# Reading an antibody interface on a plant UBTD2-type domain

The starting design was an antibody Fv set against a largely helical surface of a DC-UbP/UBTD2 N-terminal domain-containing protein from green plants. All structures and binding effects below were computed with a model, not measured.

Target: MGCAGSTPAKGDGNVKKIRKPKPWKHPQPITKSQLVQMREEFWDTAPHYGGRKEIWDALRAASEADLTLAQAIVDSAGVIVQNADLTICYDERGAKYELPKYVLSEPTNIIRDS

Starting design: VH: DVQLQESGPGLVKPSQSLSLTCSVTGYSITGDAYFNWIRQFPGNKLEWMGYIFFGVLISYNPSLKNRVSITRDTSKNQFFLKLNSVTAEDTARYYCTRQKRGKAYWGQGTLVTVSA VL: DIVMTQSQKFMSTSVGDRVSITCKASQNIENKLAWYQQKPGQSPKLLIYSASNRFTGVPDRFTGSGSGTDFTLTINNMKSEDLADYFCQQDFSSPTTFGAGTKLELK

The two are predicted to dock like this:
């Protein structure tokens, strides 16, 4: 998967302040352990399809930080935010970064492991 | 100028854990940089062990599996390496580094010997 | 993992010579290649980053070239202080990996 279509203009980002995704349900209830595994697989594979290593790492760092720190990371790394919940972002060269909700927040139907 | 200094015990017994500290001056460990642990074996082979990025994102070399952990103390501007279940094959000089946009600074390194 | 190959482990040279050290990546790494110098008892010191950019304080007799899979570090007018081990490193994909090194020796 590479970047397809148009490149957004630099400094033309529509979103300045990020937020968590709205509450959502996974199609099937999953455990925390399964969620962790899904997240690791995503972060291991997505960079192979395009984008820059530093931007992917910044987005991963933001996904693991509280909202205040995540905002600082996104701003410092020069991530251009399309969707306030970080599900769609770009870099200054126009590469597109799509993040599934499961790397950004827990679904409401998560199963506790114990 | 960024300075990094490794510290910790130089001798560790097999099956125990090796624990090291990297003390950083001149740059915050929560900044826009990768802070790495890299070791150099006898015979000069270099192996990246893992990093902390922005003080929050931690990543490990898959070759170390579940043996390695990296943690931090932002109030002291330090980050730490713990390597569990060591053997003689973990004998190496351990370095901490800071990398930002290709530019890199290395500590002096500390020799850790794993021996009975 | 991306394998970095430095095919010559040792190179014999003389002061004043032009020396070329090669590094080959097992896949395209663009220009995400660094060169390090290491003298006995010292930590590695960055010489070249992004394949061709000299790091601060590195003499201009050190030049890096190449892109993709084939990279070269060239030392013009070799000096005795340049006798050291030289390593390449890729930082294109995780885990970052290093070549096995090339040791420069006097003839």

The prefixes H: and L: mark the antibody's heavy and light chains, and unprefixed residues belong to the target. Numbering runs sequentially along each chain.

CDR-H2 supplied most of the packing, with H:Phe53, H:Phe54, H:Val56 and H:Leu57 covering helical residues from Asp57 to Ser76. H:Tyr34 of CDR-H1 hydrogen-bonded to Lys53 and Asp57, and L:Asp91 formed a salt bridge with Lys53. This design served as the current lead until a mutant outperformed it.

## 1. H:G102D

H:Gly102, in CDR-H3, had no stable contact with the target. Computed binding stayed about level, and the swap was not kept. The aspartate found no partner either, which probably explains the indifference.

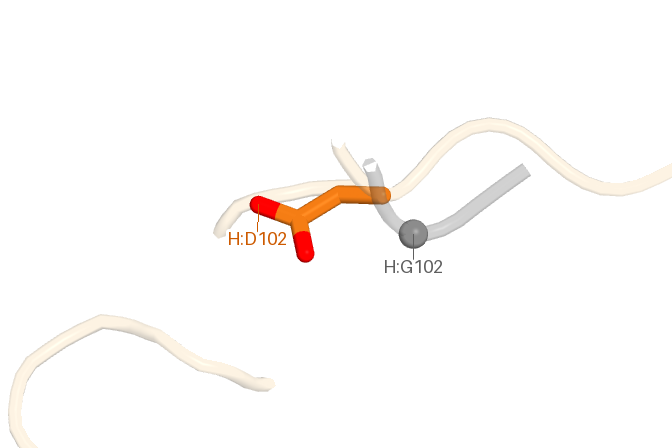
H:G102D, with no target residue near enough to draw; close-ups show old side chains gray, new ones orange and target residues blue. Throughout, dashed lines are the polar contacts of just the one model drawn; the discussion ignores those that don't recur across predictions.

## 2. H:F54G/L:E30I

H:Phe54 rested against Ile73 and Ser76, while L:Glu30 made no lasting contact. The mutant was predicted to bind far worse and could not be docked with confidence. Losing the ring may have mattered in this setting, but the light-chain swap could also have contributed.

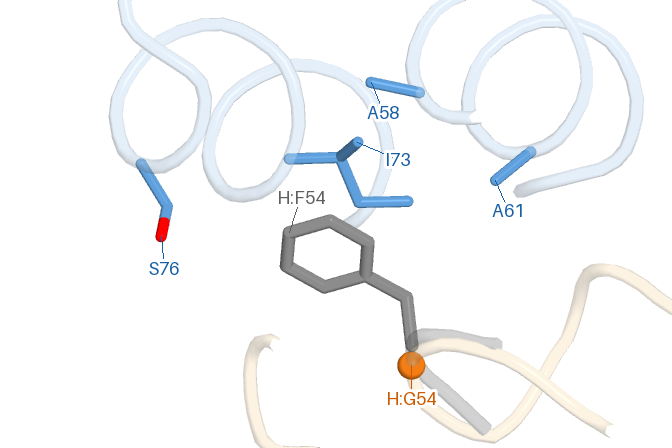
H:F54G laid onto the earlier pose, near Ile73 and Ser76.

## 3. L:D91P

L:Asp91, in CDR-L3, paired with Lys53. Computed binding went down sharply, and no reliable pose emerged. Proline cannot form a salt bridge and also restricts the backbone, so either effect could have been responsible.

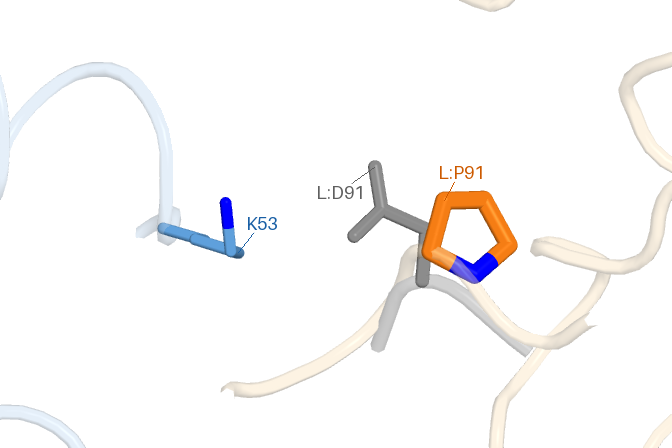
L:D91P laid onto the earlier pose, beside Lys53.

## 4. H:F54L

This swap changed only the ring lying on Ile73 and Ser76. It was predicted to be very harmful, and the binder's placement became uncertain. Leucine is hydrophobic but branched, so shape apparently mattered in this version of the loop.

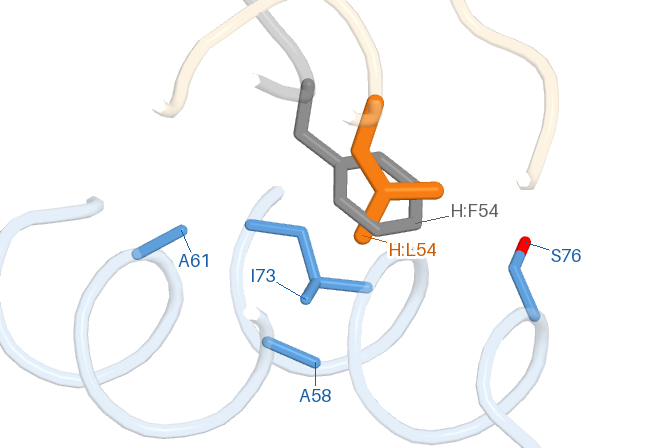
H:F54L near Ala58, Ala61, Ile73 and Ser76.

## 5. H:Y34K/H:F53M/H:L57D

All three old residues met Asp57. H:Tyr34 also bonded to Lys53, H:Phe53 covered Ala58, and H:Leu57 reached Arg60 and Ala61. The mutant came out far behind in the prediction, without a dependable pose. Removing two rings and placing a carboxylate near Asp57 plausibly spoiled the patch.

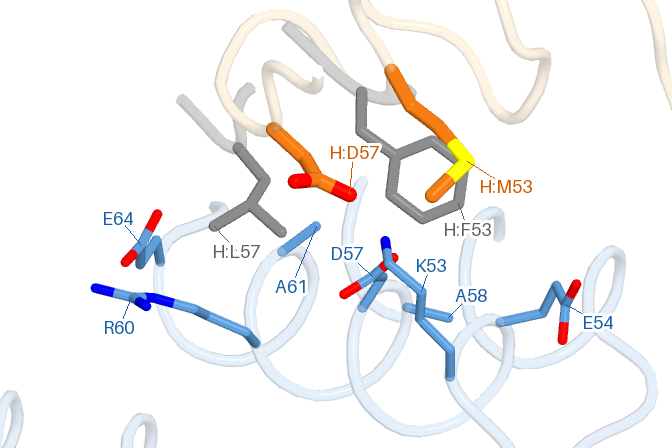
H:L57D and H:F53M around Asp57, Ala58, Arg60 and Ala61.

## 6. H:Y51N/H:F53W/H:L57T

H:Tyr51 grazed Asp57, alongside the packing residues H:Phe53 and H:Leu57. The combination was greatly inferior by the score, and its docking was unresolved. Tryptophan may have crowded the helix while threonine covered too little, though no swap was isolated.

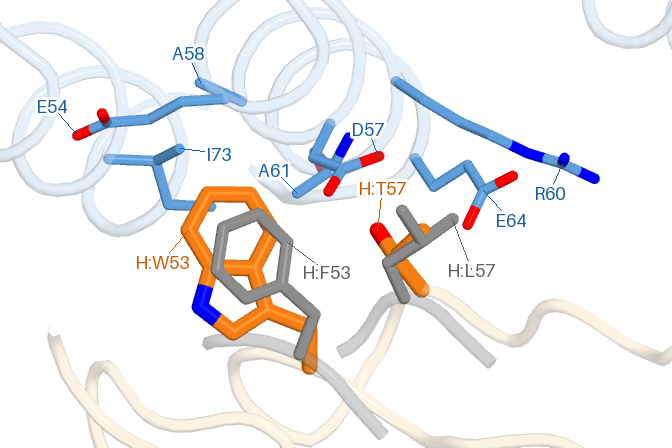
H:F53W and H:L57T facing Asp57, Ala58, Arg60 and Ala61.

## 7. H:D32G/H:F54G/H:Q99E

H:Asp32 brushed Ser76, H:Phe54 lay on Ile73 and Ser76, and H:Gln99 had no regular partner. Computed binding went up greatly, making this the current lead.

H:Gly32 formed a backbone hydrogen bond to Ser76. H:Gly54 only skimmed Leu69 and Ile73, as H:Glu99 did Glu54. New packing joined H:Thr30 to Leu69, H:Phe53 to Ala61 and H:Val56 to Glu64. The glycines may have let both loops settle closer. Since H:F54G also appeared in mutant 2, the credit belonged to the combination.

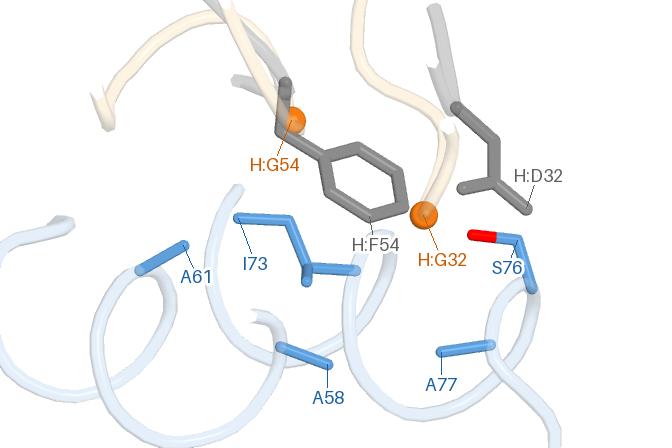
H:F54G and H:D32G near Ile73, Ser76 and Ala77.

## 8. H:Y34N/H:E99W/H:R101K

H:Tyr34 bonded to Lys53 and Asp57, and H:Glu99 lay at the edge of Glu54. H:Arg101 made a salt bridge with Glu92, hydrogen-bonded to Glu54 and the Ala77 backbone, and pressed against Glu54 and the like-charged Arg52.

Together the swaps were predicted to be very harmful, leaving no trustworthy pose. Lysine keeps the charge but lacks arginine's broad hydrogen-bonding head, one possible cause alongside the lost tyrosine and the bulky tryptophan.

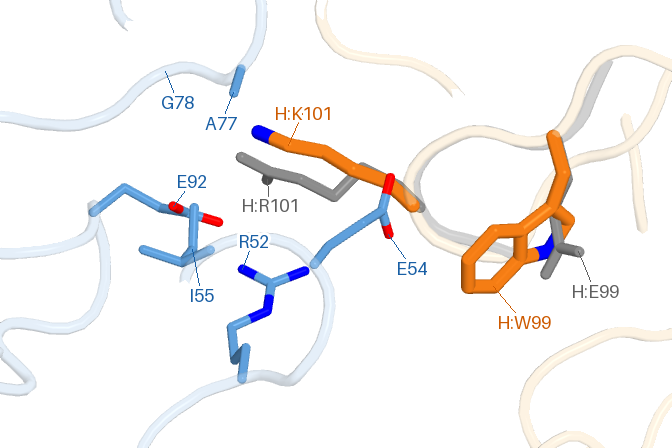
H:R101K and H:E99W laid onto the earlier pose, near Arg52, Glu54, Ala77 and Glu92.

## 9. H:G32S

H:Gly32 held Ser76 through its backbone. With serine there, computed binding went down steeply. The pose shifted, the hydrogen bond gave way to a faint touch, and H:Val56 left Glu64. This single swap suggested that the close approach needed glycine's small size or backbone freedom.

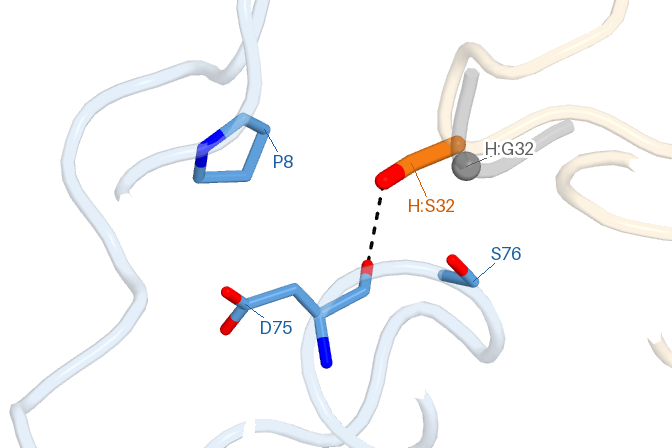
H:G32S near Asp75 and Ser76, with the old binder laid onto the new pose.

## 10. H:Y51W/L:N31D

H:Tyr51 lightly touched Lys53 and Asp57, whereas L:Asn31 had no persistent contact. The pair came out ahead in the prediction and became the current lead. H:Trp51 only grazed Asp57, L:Asp31 stayed unengaged, and H:Val56 lost its packing on Ala61. These contacts did not explain the gain.

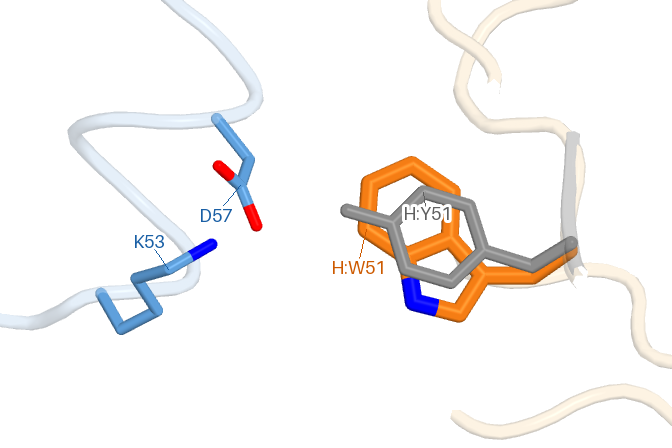
H:Y51W beside Lys53 and Asp57.

## 11. H:G31L/H:G54D/H:R101Q

H:Gly31 skimmed Ser76, H:Gly54 skimmed Leu69 and Ile73, and H:Arg101 linked Glu54, Ala77 and Glu92. The mutant was predicted to bind much worse, with no settled pose. Glutamine cannot make the Glu92 salt bridge, and aspartate would face a hydrophobic patch; either may have hurt, as might the added leucine.

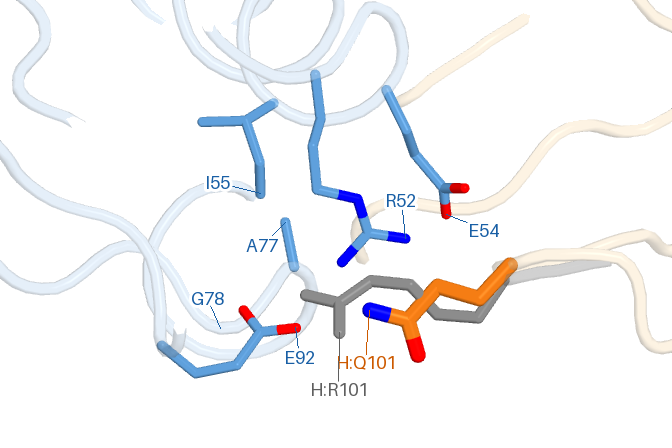
H:R101Q laid onto the earlier pose, among Arg52, Glu54, Ala77 and Glu92.

## 12. H:G32L/H:G54F

H:Gly32 bonded to Ser76, and H:Gly54 sat just within reach of Leu69 and Ile73. By the score, the mutant was far inferior.

H:Phe54 regained Ile73 and Ser76, H:Leu32 leaned on Glu54, H:Trp51 met Asp57, and H:Arg101 added a Glu54 salt bridge. However, the Ser76 hydrogen bond disappeared, as did the packing of H:Thr30 on Leu69, H:Tyr34 on Glu54 and H:Phe53 on Ala61. The extra bulk probably disrupted the close fit.

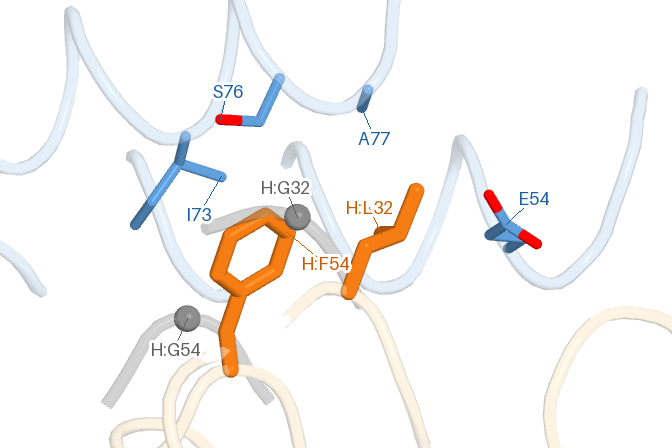
H:G32L and H:G54F with Glu54, Ile73, Ser76 and Ala77.

## 13. H:F53K/H:L57I

H:Phe53 spanned Glu54, Asp57, Ala58 and Ala61, while H:Leu57 covered Asp57, Arg60 and Ala61. Computed binding went down heavily, and no convincing pose remained. Despite the nearby acids, lysine probably could not replace a flat ring over the alanines, and isoleucine's different branching may have added to the cost.

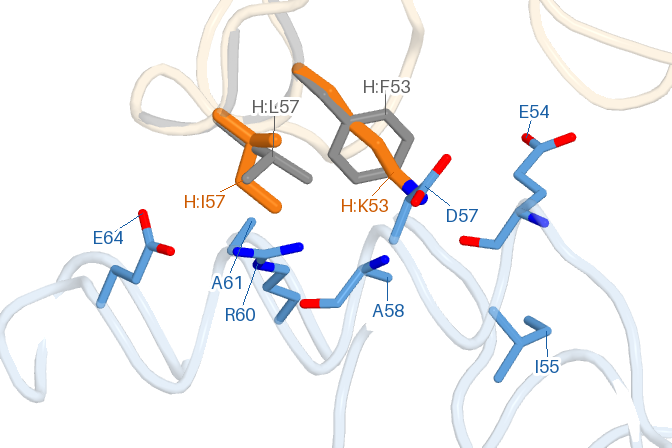
H:F53K and H:L57I laid onto the earlier pose, along Glu54, Asp57, Ala58 and Ala61.

## 14. H:F53Y/H:L57M

These conservative swaps altered the same two residues lying along the helix from Glu54 to Ala61. The prediction put the mutant far behind. H:Met57 kept leucine's partners and H:Val56 regained Ala61, but H:Tyr53 lost Glu54 and H:Arg101 stopped packing on Arg52. Such modest changes did not readily explain so large a drop.

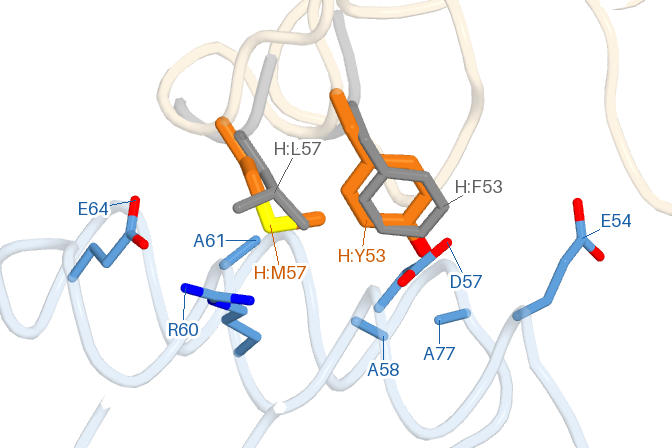
H:F53Y and H:L57M against Asp57, Ala58, Arg60 and Ala61.

## 15. H:Y34K/H:W51H/H:G54M

H:Tyr34 lay on Glu54 and Asp57, hydrogen-bonding to the latter. H:Trp51 grazed Asp57, and H:Gly54 grazed Leu69 and Ile73. This set was predicted to bind far worse.

The antibody adopted a different pose, with H:Lys34 on Tyr49, H:Met54 on Glu41, Phe42 and Thr45, and H:His51 unengaged. The swaps apparently no longer suited the original site.

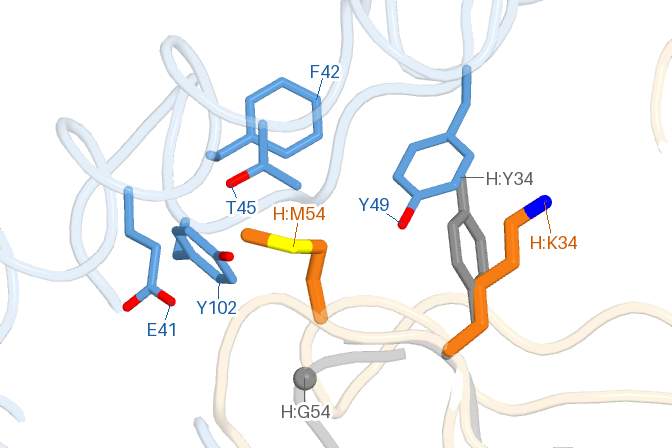
H:Y34K and H:G54M near Glu41, Phe42, Thr45 and Tyr49, with the old binder laid onto the new pose.

## 16. H:Y34W/H:G54N

H:Tyr34 supplied a hydrogen bond to Asp57, and H:Gly54 bordered Leu69 and Ile73. Computed binding went down a long way, and the pose was indeterminate. Tryptophan lacks tyrosine's hydroxyl, and asparagine brings a polar group to a hydrophobic spot, so both were plausible causes.

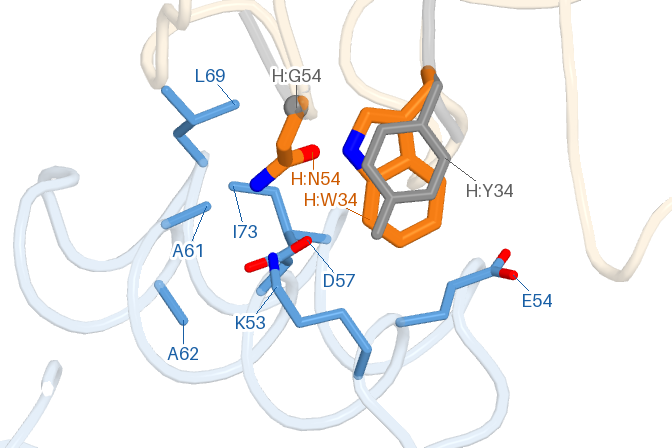
H:Y34W and H:G54N laid onto the earlier pose, near Glu54, Asp57, Leu69 and Ile73.

## 17. H:G102D

H:Gly102 still lacked a stable contact when the swap from mutant 1 was repeated. This time it was predicted to be helpful, and the mutant became the current lead.

H:Asp102 itself only brushed Glu54. H:Arg101, however, gained a salt bridge with Glu54 and H:Trp51 packed on Asp57, although H:Phe53 lost Ala61. The aspartate may have acted indirectly, positioning the neighboring arginine in a way the starting design did not allow.

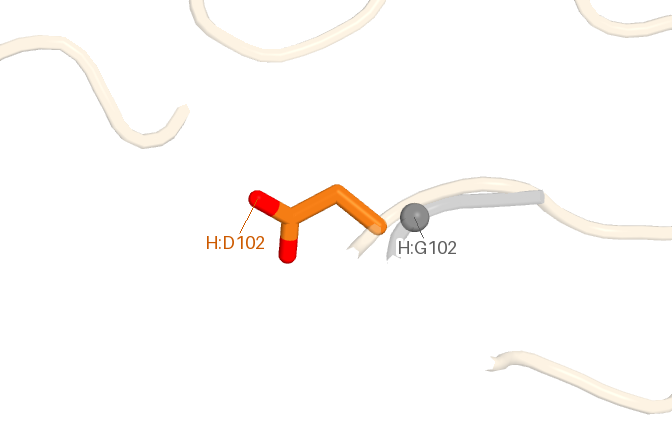
H:G102D, with no target residue close enough to be drawn.

## 18. H:Y27L/H:R101V

H:Tyr27 lightly touched Ser76, while H:Arg101 bridged Glu54 and Glu92 and bonded to the Ala77 backbone. The mutant was much inferior by the score. H:Val101 merely skimmed Arg52 and Glu54, H:Leu27 had no stable contact, and H:Trp51 lost its Asp57 packing. Losing arginine's polar network was the likelier cause, though it was not tested alone.

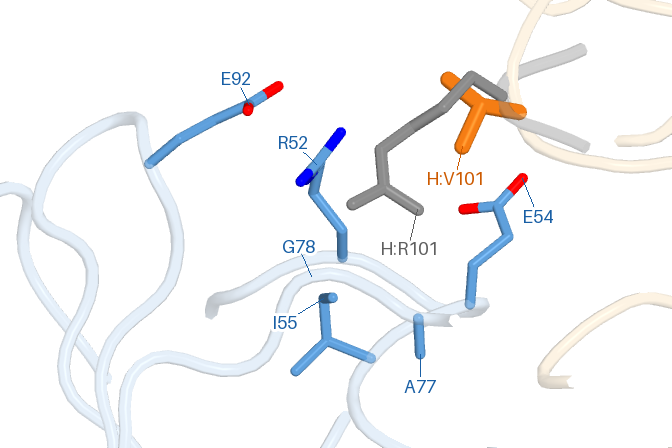
H:R101V among Arg52, Glu54, Ala77 and Glu92.

## What the predictions favored

Mutant 17 was the best design overall, carrying H:D32G/H:Y51W/H:F54G/H:Q99E/H:G102D/L:N31D. It was predicted to bind far better than the start, with a confidently modelled interface.

Final design: VH: DVQLQESGPGLVKPSQSLSLTCSVTGYSITGGAYFNWIRQFPGNKLEWMGWIFGGVLISYNPSLKNRVSITRDTSKNQFFLKLNSVTAEDTARYYCTREKRDKAYWGQGTLVTVSA VL: DIVMTQSQKFMSTSVGDRVSITCKASQNIEDKLAWYQQKPGQSPKLLIYSASNRFTGVPDRFTGSGSGTDFTLTINNMKSEDLADYFCQQDFSSPTTFGAGTKLELK

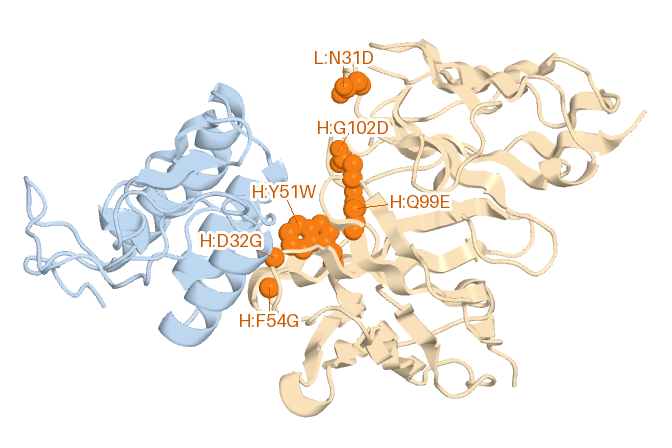
The final complex, with the target pale blue, the binder pale orange and side chains differing from the start as orange spheres.

Along the helix from Glu54 to Ala61, the predictions favored aromatic and hydrophobic cover from H:Tyr34, H:Trp51, H:Phe53 and H:Leu57, with the tyrosine also hydrogen-bonding to Asp57. H:Thr30 and H:Val56 extended the packing to Leu69, and H:Val56 to Glu64.

Near Ser76 they favored close backbone contact, with H:Gly32 bonding through its own backbone and H:Lys100 bonding to the target's. Glycine at H:54 suited this arrangement as part of a combination. At Glu54, Ala77 and Glu92 they favored the charge and multiple hydrogen bonds of H:Arg101, with H:Asp102 beside it.

The changes to avoid were a side chain at H:32 and, in the starting design, proline at L:91 or leucine at H:54. Every mutant that replaced H:Tyr34, H:Phe53, H:Leu57 or H:Arg101 was also predicted to bind far worse, even with conservative swaps, although none of those positions was changed alone.